The target is Regulator of microtubule dynamics protein 1, from vertebrates.

Target sequence, possibly a single domain: VFGKLTLFRRGIALSAVSYLGYEAFNLISHSAVVHASIKVEETIEQADYLYGSGETKKLYQLLIQHKTSEDAEILWRLARASRDLAQLSSTTAEEKKQLVYEALEYAKKALEKNESSFAVHKWYAICISDVGDYEGIKTKIANAYVIKEHFQKAIELNPKDATSIHLMGIWCYSFAEMPWYQSKIAAVLFATPPSSTYEEALRYFHKAEEADPNFYSKNLLLLGKTYMKLNNKKMALLWLTKAKDYPAHTEEDKQVQKEAVELLNSI

Starting nanobody binder, numbered sequentially rather than by an antibody scheme: QLQLVESGGGLVQAGGSLRLSCTASGSAIGMGWFRQGPGKEREFVAVINVADGRTYYVDSVKGRFTISRDNAKNTLYLQMNSLKSEDTAVYYCAALQSFSFLNFPYWGKGTRVTVSS

The predicted pose of the binder on its target:
């Protein structure tokens, strides 16, 4: 449902300033608990640097060394890294399946260790969604309710995280797209799927943009597409133009531009 | 590969009745009827859960059409009463064997129903 997630305004490397702080902190500490905190903090700093530089394989290799960690901040980052590795074009279908299930296991462990982290809830929901390609319809329907609950909790814990808000918008959009009869067939044969509306999706996409303007070109595209679904041509033109004019830095940004142009030509 | 063969279509006057049949070559967990009128897209008519018999019908046919199944004969039926000219269509039997997808992967070739006014 969520596909490739390439929103990365947050990959900031902080190594130099944090290292000086670690030297002073290290000289004071003798306890095993304090030494463990320093090692975790250093691992996270290195992981955030590698993430921000786009070093997907190196990041995974760093974090997988800590797969037995009990630290939720390491574990959700390992789940993210496993998922990012699964999304590489060089990853085979067999490897992708293995990695998405591994990512889910790391996200489950992170949730068990810290239910108060918005990132833990966000990545748990993403990882559940990712295994949906390999699950039966009844399980996918049950998981859809779980995904919604954890995105809502992530937003509650951090209302300024535009990514969590955007993902909730995608969840709404996906169920708004379901033909009415497919929902009824699913209810008779499997289980009642959740429902949503394009109006609900629109509210989330706007909230994401308000939380962090221009954070993600796909959010701009989805605003335009959602207005098209609501038959609001004026607002669709506005937001599709914003998506078209977004400075493309990634391959995903270029695909968003291409789709926005195609949709503008079709209106 | 599950094979589905429809029968029972024909020409009928408005207000009349027809019973469509669909024989399946194997088991299914859900079966249904769809139809495609002249110049229209294929549309849902009715579905039945093979295990427990629960059904659902599109509103335009409620009270007039009844979907049912004879498990011994592995045959799906659509009893169509009080037929209207807008019921004119090719009727397709569809089946689902597993929990993998919401879409029906198996379809018959269809049987034509023409309702004259």
């Amino acid at each position: 449902v969520f596909g490739k997630l390439t929103l990365f305004r947050r990959g900031i490397a902080l190594s130099a300033v944090s290292y000086l702080g670690y030297e002073a902190f290290n000289l004071i500490s003798h306890s095993a608990v304090v030494h463990a905190s320093i090692k975790v903090e250093e691992t996270i700093e290195q992981a955030d640097y590698l993430y921000g530089s786009g070093e997907t394989k190196k990041l995974y290799q760093l974090l997988i060394q800590h797969k037995t960690s009990e630290d939720a901040e390491i574990l959700w980052r390992l789940a993210r890294a496993s998922r990012d590795l699964a999304q590489l074009s060089s990853t085979t279908a067999e490897e992708k399946k293995q990695l998405v299930y591994e990512a889910l296991e790391y996200a489950k462990k992170a949730l068990e260790k810290n239910e108060s982290s918005f990132a833990v809830h966000k990545w748990y929901a993403i990882c559940i969604s990712d295994v949906g390609d390999y699950e039966g319809i009844k399980t996918k329907i049950a998981n859809a309710y779980v995904i919604k609950e954890h995105f809502q909790k992530a937003i509650e814990l951090n209302p300024k995280d535009a990514t969590s808000i955007h993902l909730m918008g995608i969840w709404c959009y996906s169920f708004a797209e379901m033909p009415w009869y497919q929902s009824k067939i699913a209810a008779v044969l499997f289980a009642t799927p959740p429902s949503s509306t394009y109006e609900e999706a629109l509210r989330y996409f706007h909230k994401a943009e308000e939380a962090d303007p221009n954070f993600y070109s796909k959010n701009l595209l989805l605003l335009g597409k959602t207005y098209m679904k609501l038959n609001n041509k004026k607002m669709a033109l506005l937001w599709l133009t914003k998506a078209k004019d977004y400075p493309a830095h990634t391959e995903e940004d270029k695909q968003v531009q291409k789709e926005a142009v195609e949709l503008l030509n079709s209106i | 590969q599950l094979q589905l063969v429809e029968s029972g279509g024909g020409l009928v006057q408005a207000g009349g009745s027809l019973r469509l049949s669909c024989t399946a070559s194997g088991s299914a967990i859900g079966m249904g009827w769809f139809r495609q009128g002249p110049g229209k897209e294929r549309e849902f008519v009715a579905v039945i859960n093979v295990a427990d018999g629960r059904t659902y019908y599109v509103d335009s046919v409620k009270g007039r059409f009844t979907i049912s199944r004879d498990n011994a004969k592995n045959t799906l039926y659509l009893q169509m009463n009080s037929l209207k000219s807008e019921d004119t269509a090719v009727y397709y039997c569809a089946a689902l064997q597993s929990f993998s997808f919401l879409n029906f992967p198996y379809w018959g070739k269809g049987t034509r129903v023409t309702v004259s006014s």

All structures and binding outcomes here are predicted, and none is measured.

The binder change Arg54Ile is computed to be unfavorable relative to the starting design. Arg54 hydrogen-bonds to the target backbone at Ala187 and Val188 and rests against Val188, whereas isoleucine only grazes that valine. Binder Leu102 also loses its contact with target Phe190. A nonpolar side chain may be a poor match for this exposed backbone.

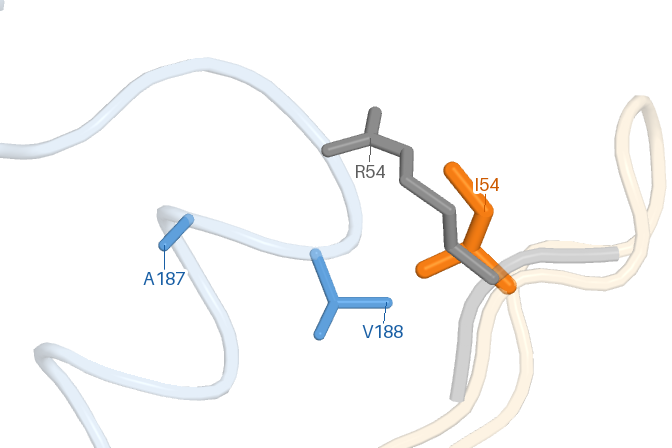
Arg54Ile beside target Ala187 and Val188, with the old side chain gray, the new one orange and target residues blue. Throughout, dashed lines are the polar contacts of just the one model drawn; the text counts only contacts that most of the models share.

Ser100Tyr scores above the starting design and becomes the running best. Serine hardly reaches target Ile137, while tyrosine lies against the target loop at Glu135 and Gly136, and its backbone hydrogen-bonds to target Lys140. Covering the loop with a broad ring seems to outweigh the contact lost between binder Phe99 and target Phe190.

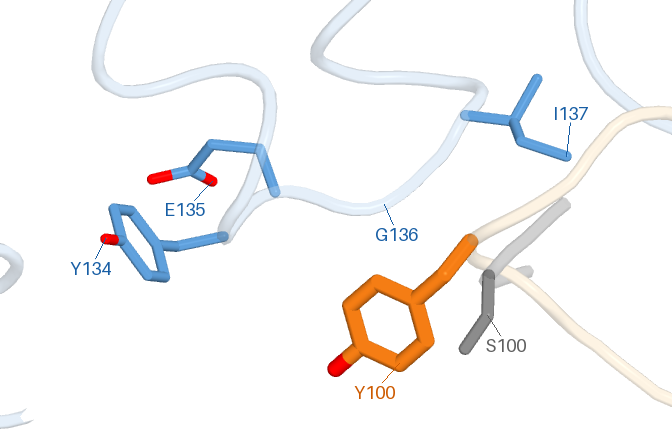
Ser100Tyr with target Tyr134, Glu135, Gly136 and Ile137.

Adding Ser98Val is predicted to impair binding severely. Ser98 only brushes target Ile137 and Phe190, and valine makes no consistent target contact. Binder Phe99 gains packing against target Gly136 and Phe190, but binder Tyr100 loses its hydrogen bond to target Lys140 and binder Leu102 leaves target Gln182. The branched side chain may distort the binder's loop.

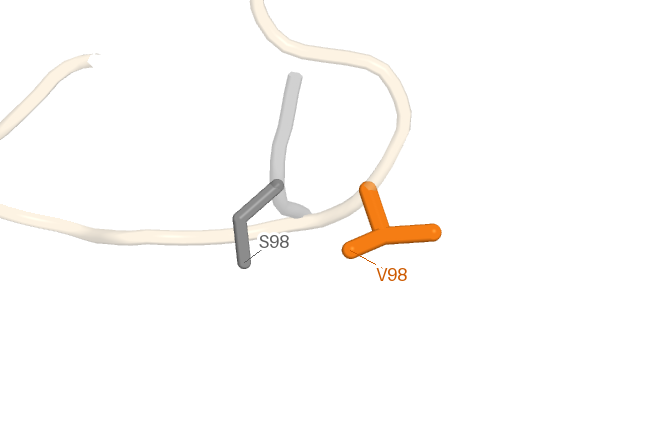
Ser98Val, with no target residue near enough to draw.

The Arg54Asn mutant scores about level with the running best, so Arg54 stays. Like isoleucine, asparagine gives up the hydrogen bonds to target Ala187 and Val188 and only skims the valine. Those bonds therefore look dispensable, and the penalty for isoleucine more likely reflects its hydrophobicity or shape.

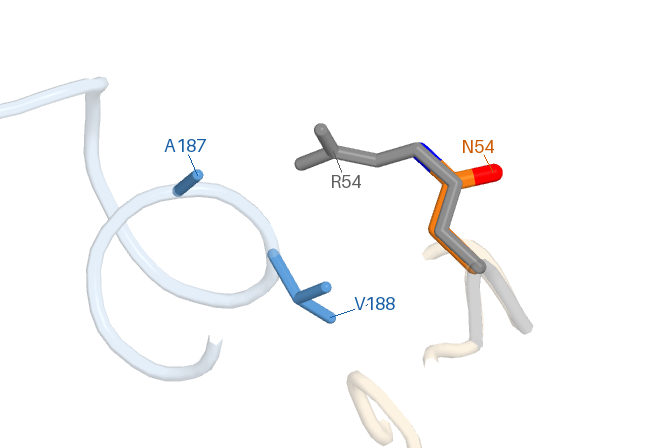
Arg54Asn beside target Ala187 and Val188.

Tyr100His is computed to be neutral and is not carried forward. Histidine keeps the packing against target Glu135 and hydrogen-bonds to its backbone, but lacks tyrosine's contacts with target Gly136 and Lys140. Binder Phe99 regains target Phe190. Either polar aromatic ring appears able to serve this loop.

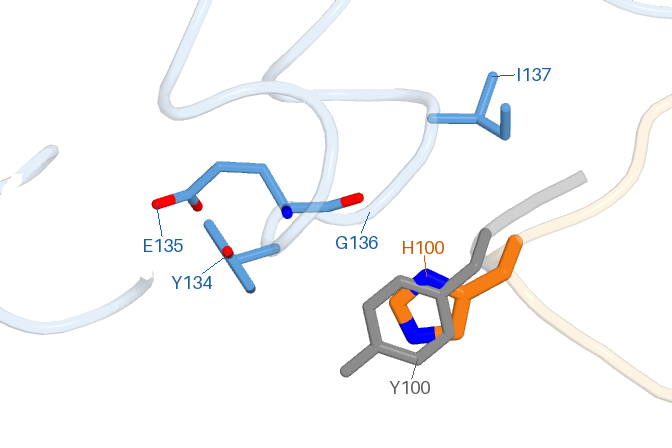
Tyr100His with target Tyr134, Glu135, Gly136 and Ile137.

By the score, Val47Trp is far inferior to the running best. Valine sits against Ile185 and Val188 on a target helix, and with tryptophan the binder can no longer be placed reliably. The large indole ring probably does not fit where the proteins already meet closely.

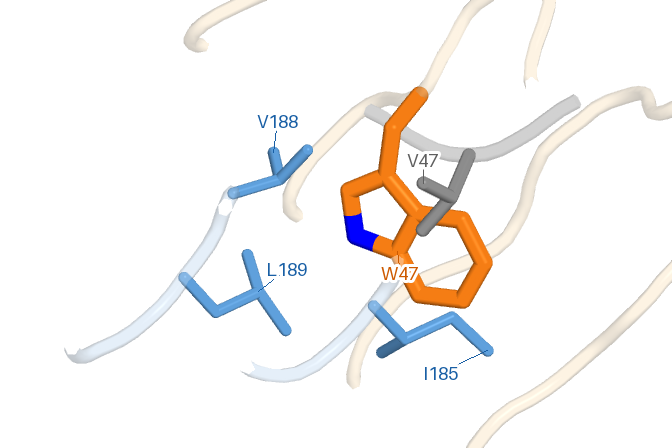
Val47Trp with target Ile185, Val188 and Leu189.

Thr55Lys leaves predicted binding essentially unchanged, and Thr55 is retained. Both side chains have only a glancing contact with target Val188. The position seems too peripheral for added length and charge to matter.

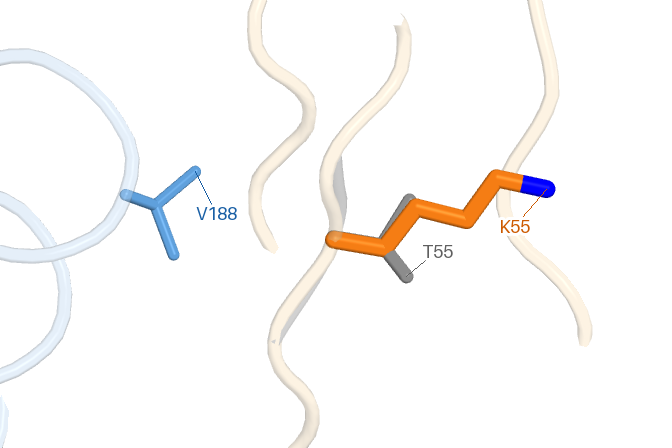
Thr55Lys next to target Val188.

The Asn49Trp mutant scores far below the running best. Asparagine hydrogen-bonds to the backbone of target Val188 and lies against target Leu189, while the mutant yields no dependable model of the complex. A bulky ring presumably crowds the helix where the compact amide fits.

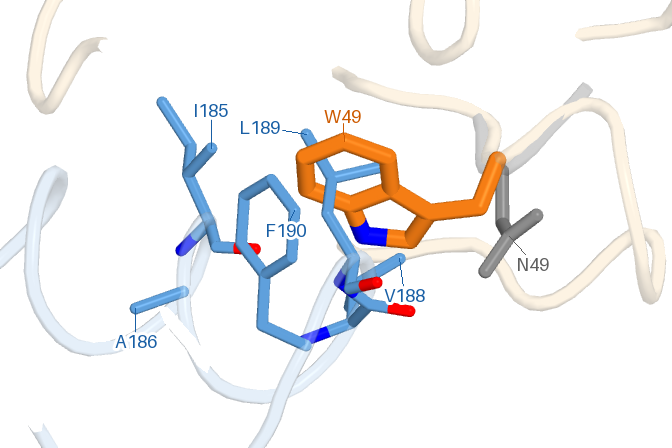
Asn49Trp laid onto the earlier design's pose, with target Ile185, Ala186, Val188, Leu189 and Phe190.

Phe101Ser is predicted to improve binding and joins Tyr100 in the running best. Phenylalanine makes only marginal contact with target Ile137, and serine is just as lightly engaged with target Ile137 and Phe190. Phe190 gains binder Phe99 as a partner and loses binder Ile29, while the hydrogen bond between binder Tyr100 and target Lys140 disappears. These exchanges do not clearly explain the gain, though shedding a little-used ring may help the binder's loop settle.

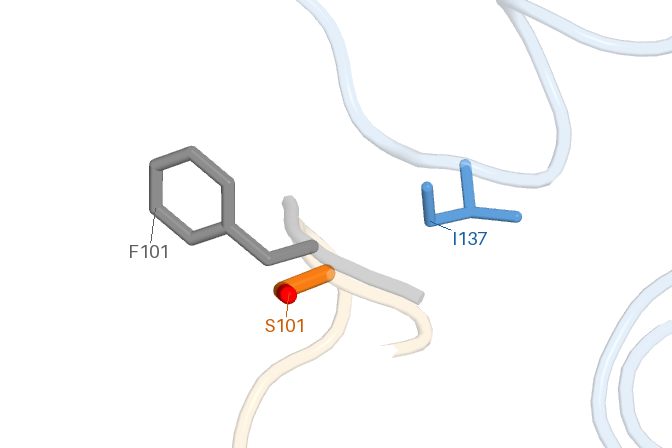
Phe101Ser next to target Ile137.

Phe99Pro is superior by the score and is carried into the running best. Proline preserves the backbone hydrogen bond with target Ile137 and gives up phenylalanine's contact with target Phe190, which binder Ile29 takes over. Binder Tyr56 loses contact with target Trp180. Because proline restricts the backbone, it may hold the loop in a shape suited to that hydrogen bond.

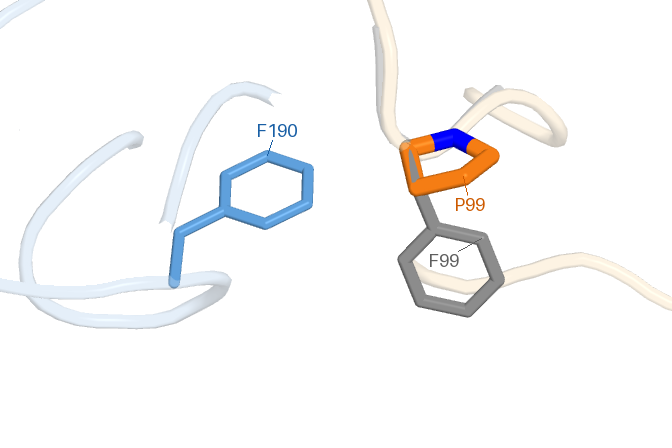
Phe99Pro next to target Phe190.

Gly30Pro is computed to be strongly unfavorable. Glycine lies just within reach of target Leu189, and with proline the binder's placement becomes uncertain. The position may need glycine's small size or its backbone freedom.

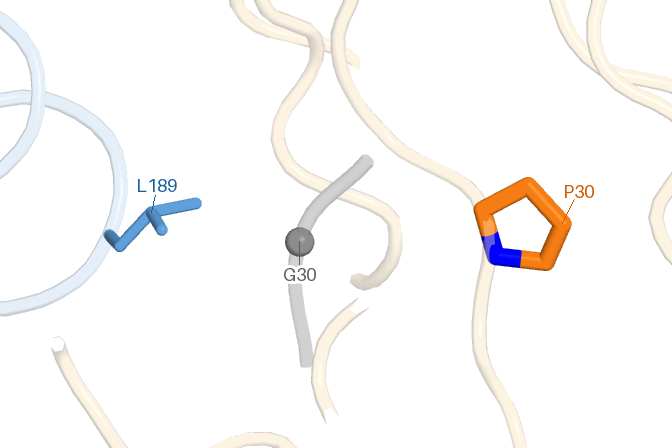
Gly30Pro laid onto the earlier design's pose, with target Leu189.

Gly30Val also scores far below the running best. Unlike glycine, valine presses against target Leu189 and Phe190, and binder Arg54 and Tyr56 gain contacts on the same helix. However, binder Ile29 leaves target Phe190, and target Val188 loses both its packing with binder Val47 and its hydrogen bond with binder Asn49. A side chain here seems to push the binder into a poorer fit, despite the new contacts.

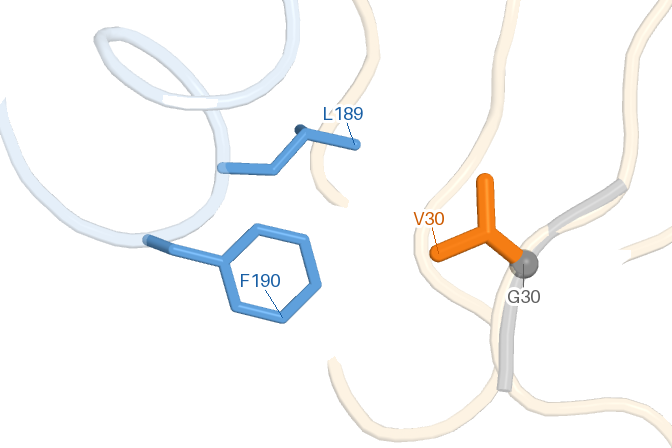
Gly30Val with target Leu189 and Phe190, the old binder laid onto the new pose.

The Ser101Thr mutant is about equal by the score, so Ser101 stays. Both residues make only faint contact with target Ile137 and Phe190, suggesting that either small hydroxyl side chain will do.

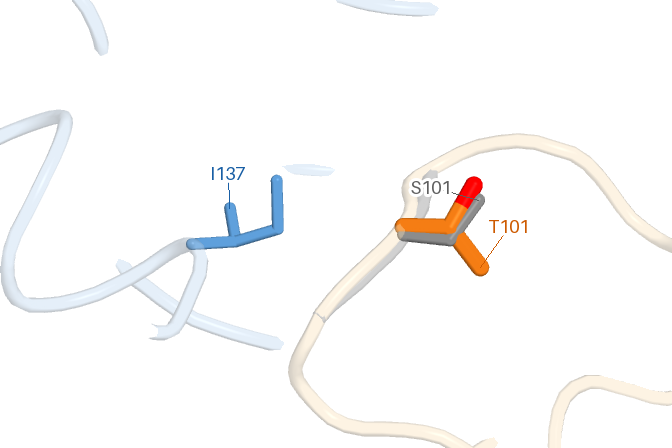
Ser101Thr next to target Ile137.

Val47Ile is predicted neither to improve nor to impair binding, and is not kept. Isoleucine retains valine's contacts with target Ile185 and Val188 and extends to Leu189. There appears to be room for an extra carbon, but no reward for it.

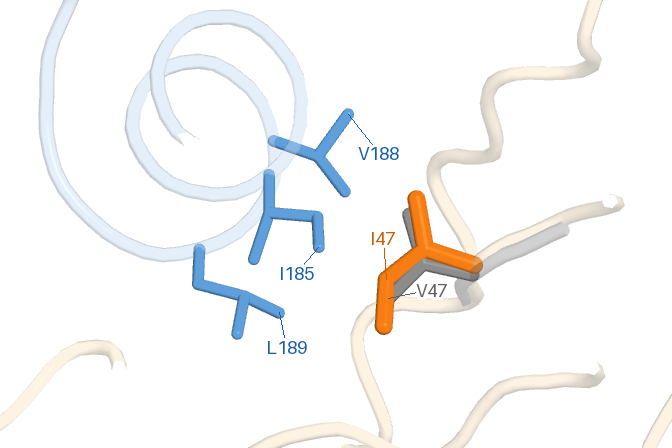
Val47Ile with target Ile185, Val188 and Leu189.

Asn49Leu scores below the running best. Leucine keeps the contact with target Leu189 and adds packing against Ile185 and Val188, but cannot make asparagine's hydrogen bond. Among other shifts, binder Ile29, Phe44 and Val47 lose target Phe190, Ile185 and Val188, respectively. Extra hydrophobic contact apparently cannot replace a polar anchor that positions the binder on the helix.

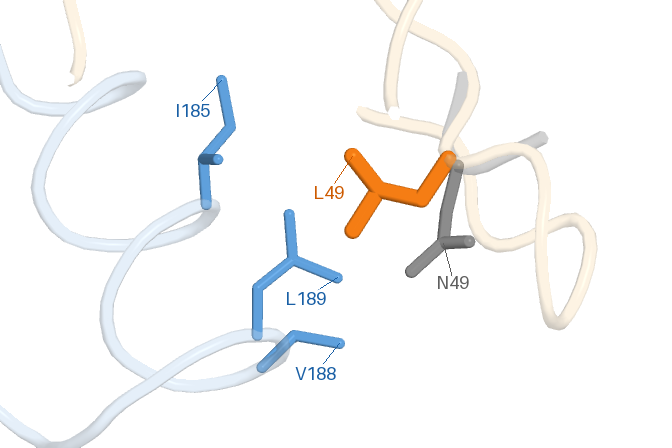
Asn49Leu with target Ile185, Val188 and Leu189, the old binder laid onto the new pose.

The best design overall is Phe99Pro+Ser100Tyr+Phe101Ser. It scores far above the start, and its interface is predicted with confidence.

Final sequence: QLQLVESGGGLVQAGGSLRLSCTASGSAIGMGWFRQGPGKEREFVAVINVADGRTYYVDSVKGRFTISRDNAKNTLYLQMNSLKSEDTAVYYCAALQSPYSLNFPYWGKGTRVTVSS

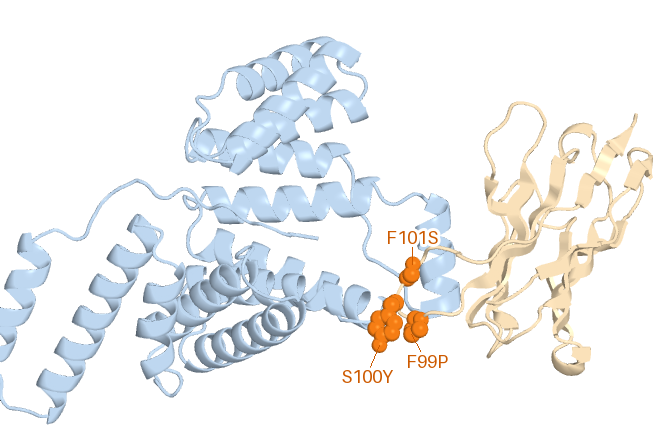
The final complex, with the target pale blue, the binder pale orange and side chains that differ from the start as orange spheres.

The predictions favor a binder that covers the target's largely hydrophobic helical stretch from Trp180 to Phe190 and also reaches its loop at Glu135 and Gly136. Binder Ile29, Phe44, Val47, Tyr56, Val58, Leu102 and Phe104 supply aliphatic and aromatic packing on the helix, with valine or isoleucine suiting position 47. Binder Asn49 and Arg54 hydrogen-bond to the target backbone. The compact amide is preferred at 49, while 54 also accepts asparagine.

In the binder's long loop, the predictions favor serine at 98, proline at 99, a polar aromatic ring at 100 and a small hydroxyl side chain at 101. They favor keeping binder Gly30, and avoiding tryptophan at 47 or 49, leucine at 49, isoleucine at 54 and valine at 98.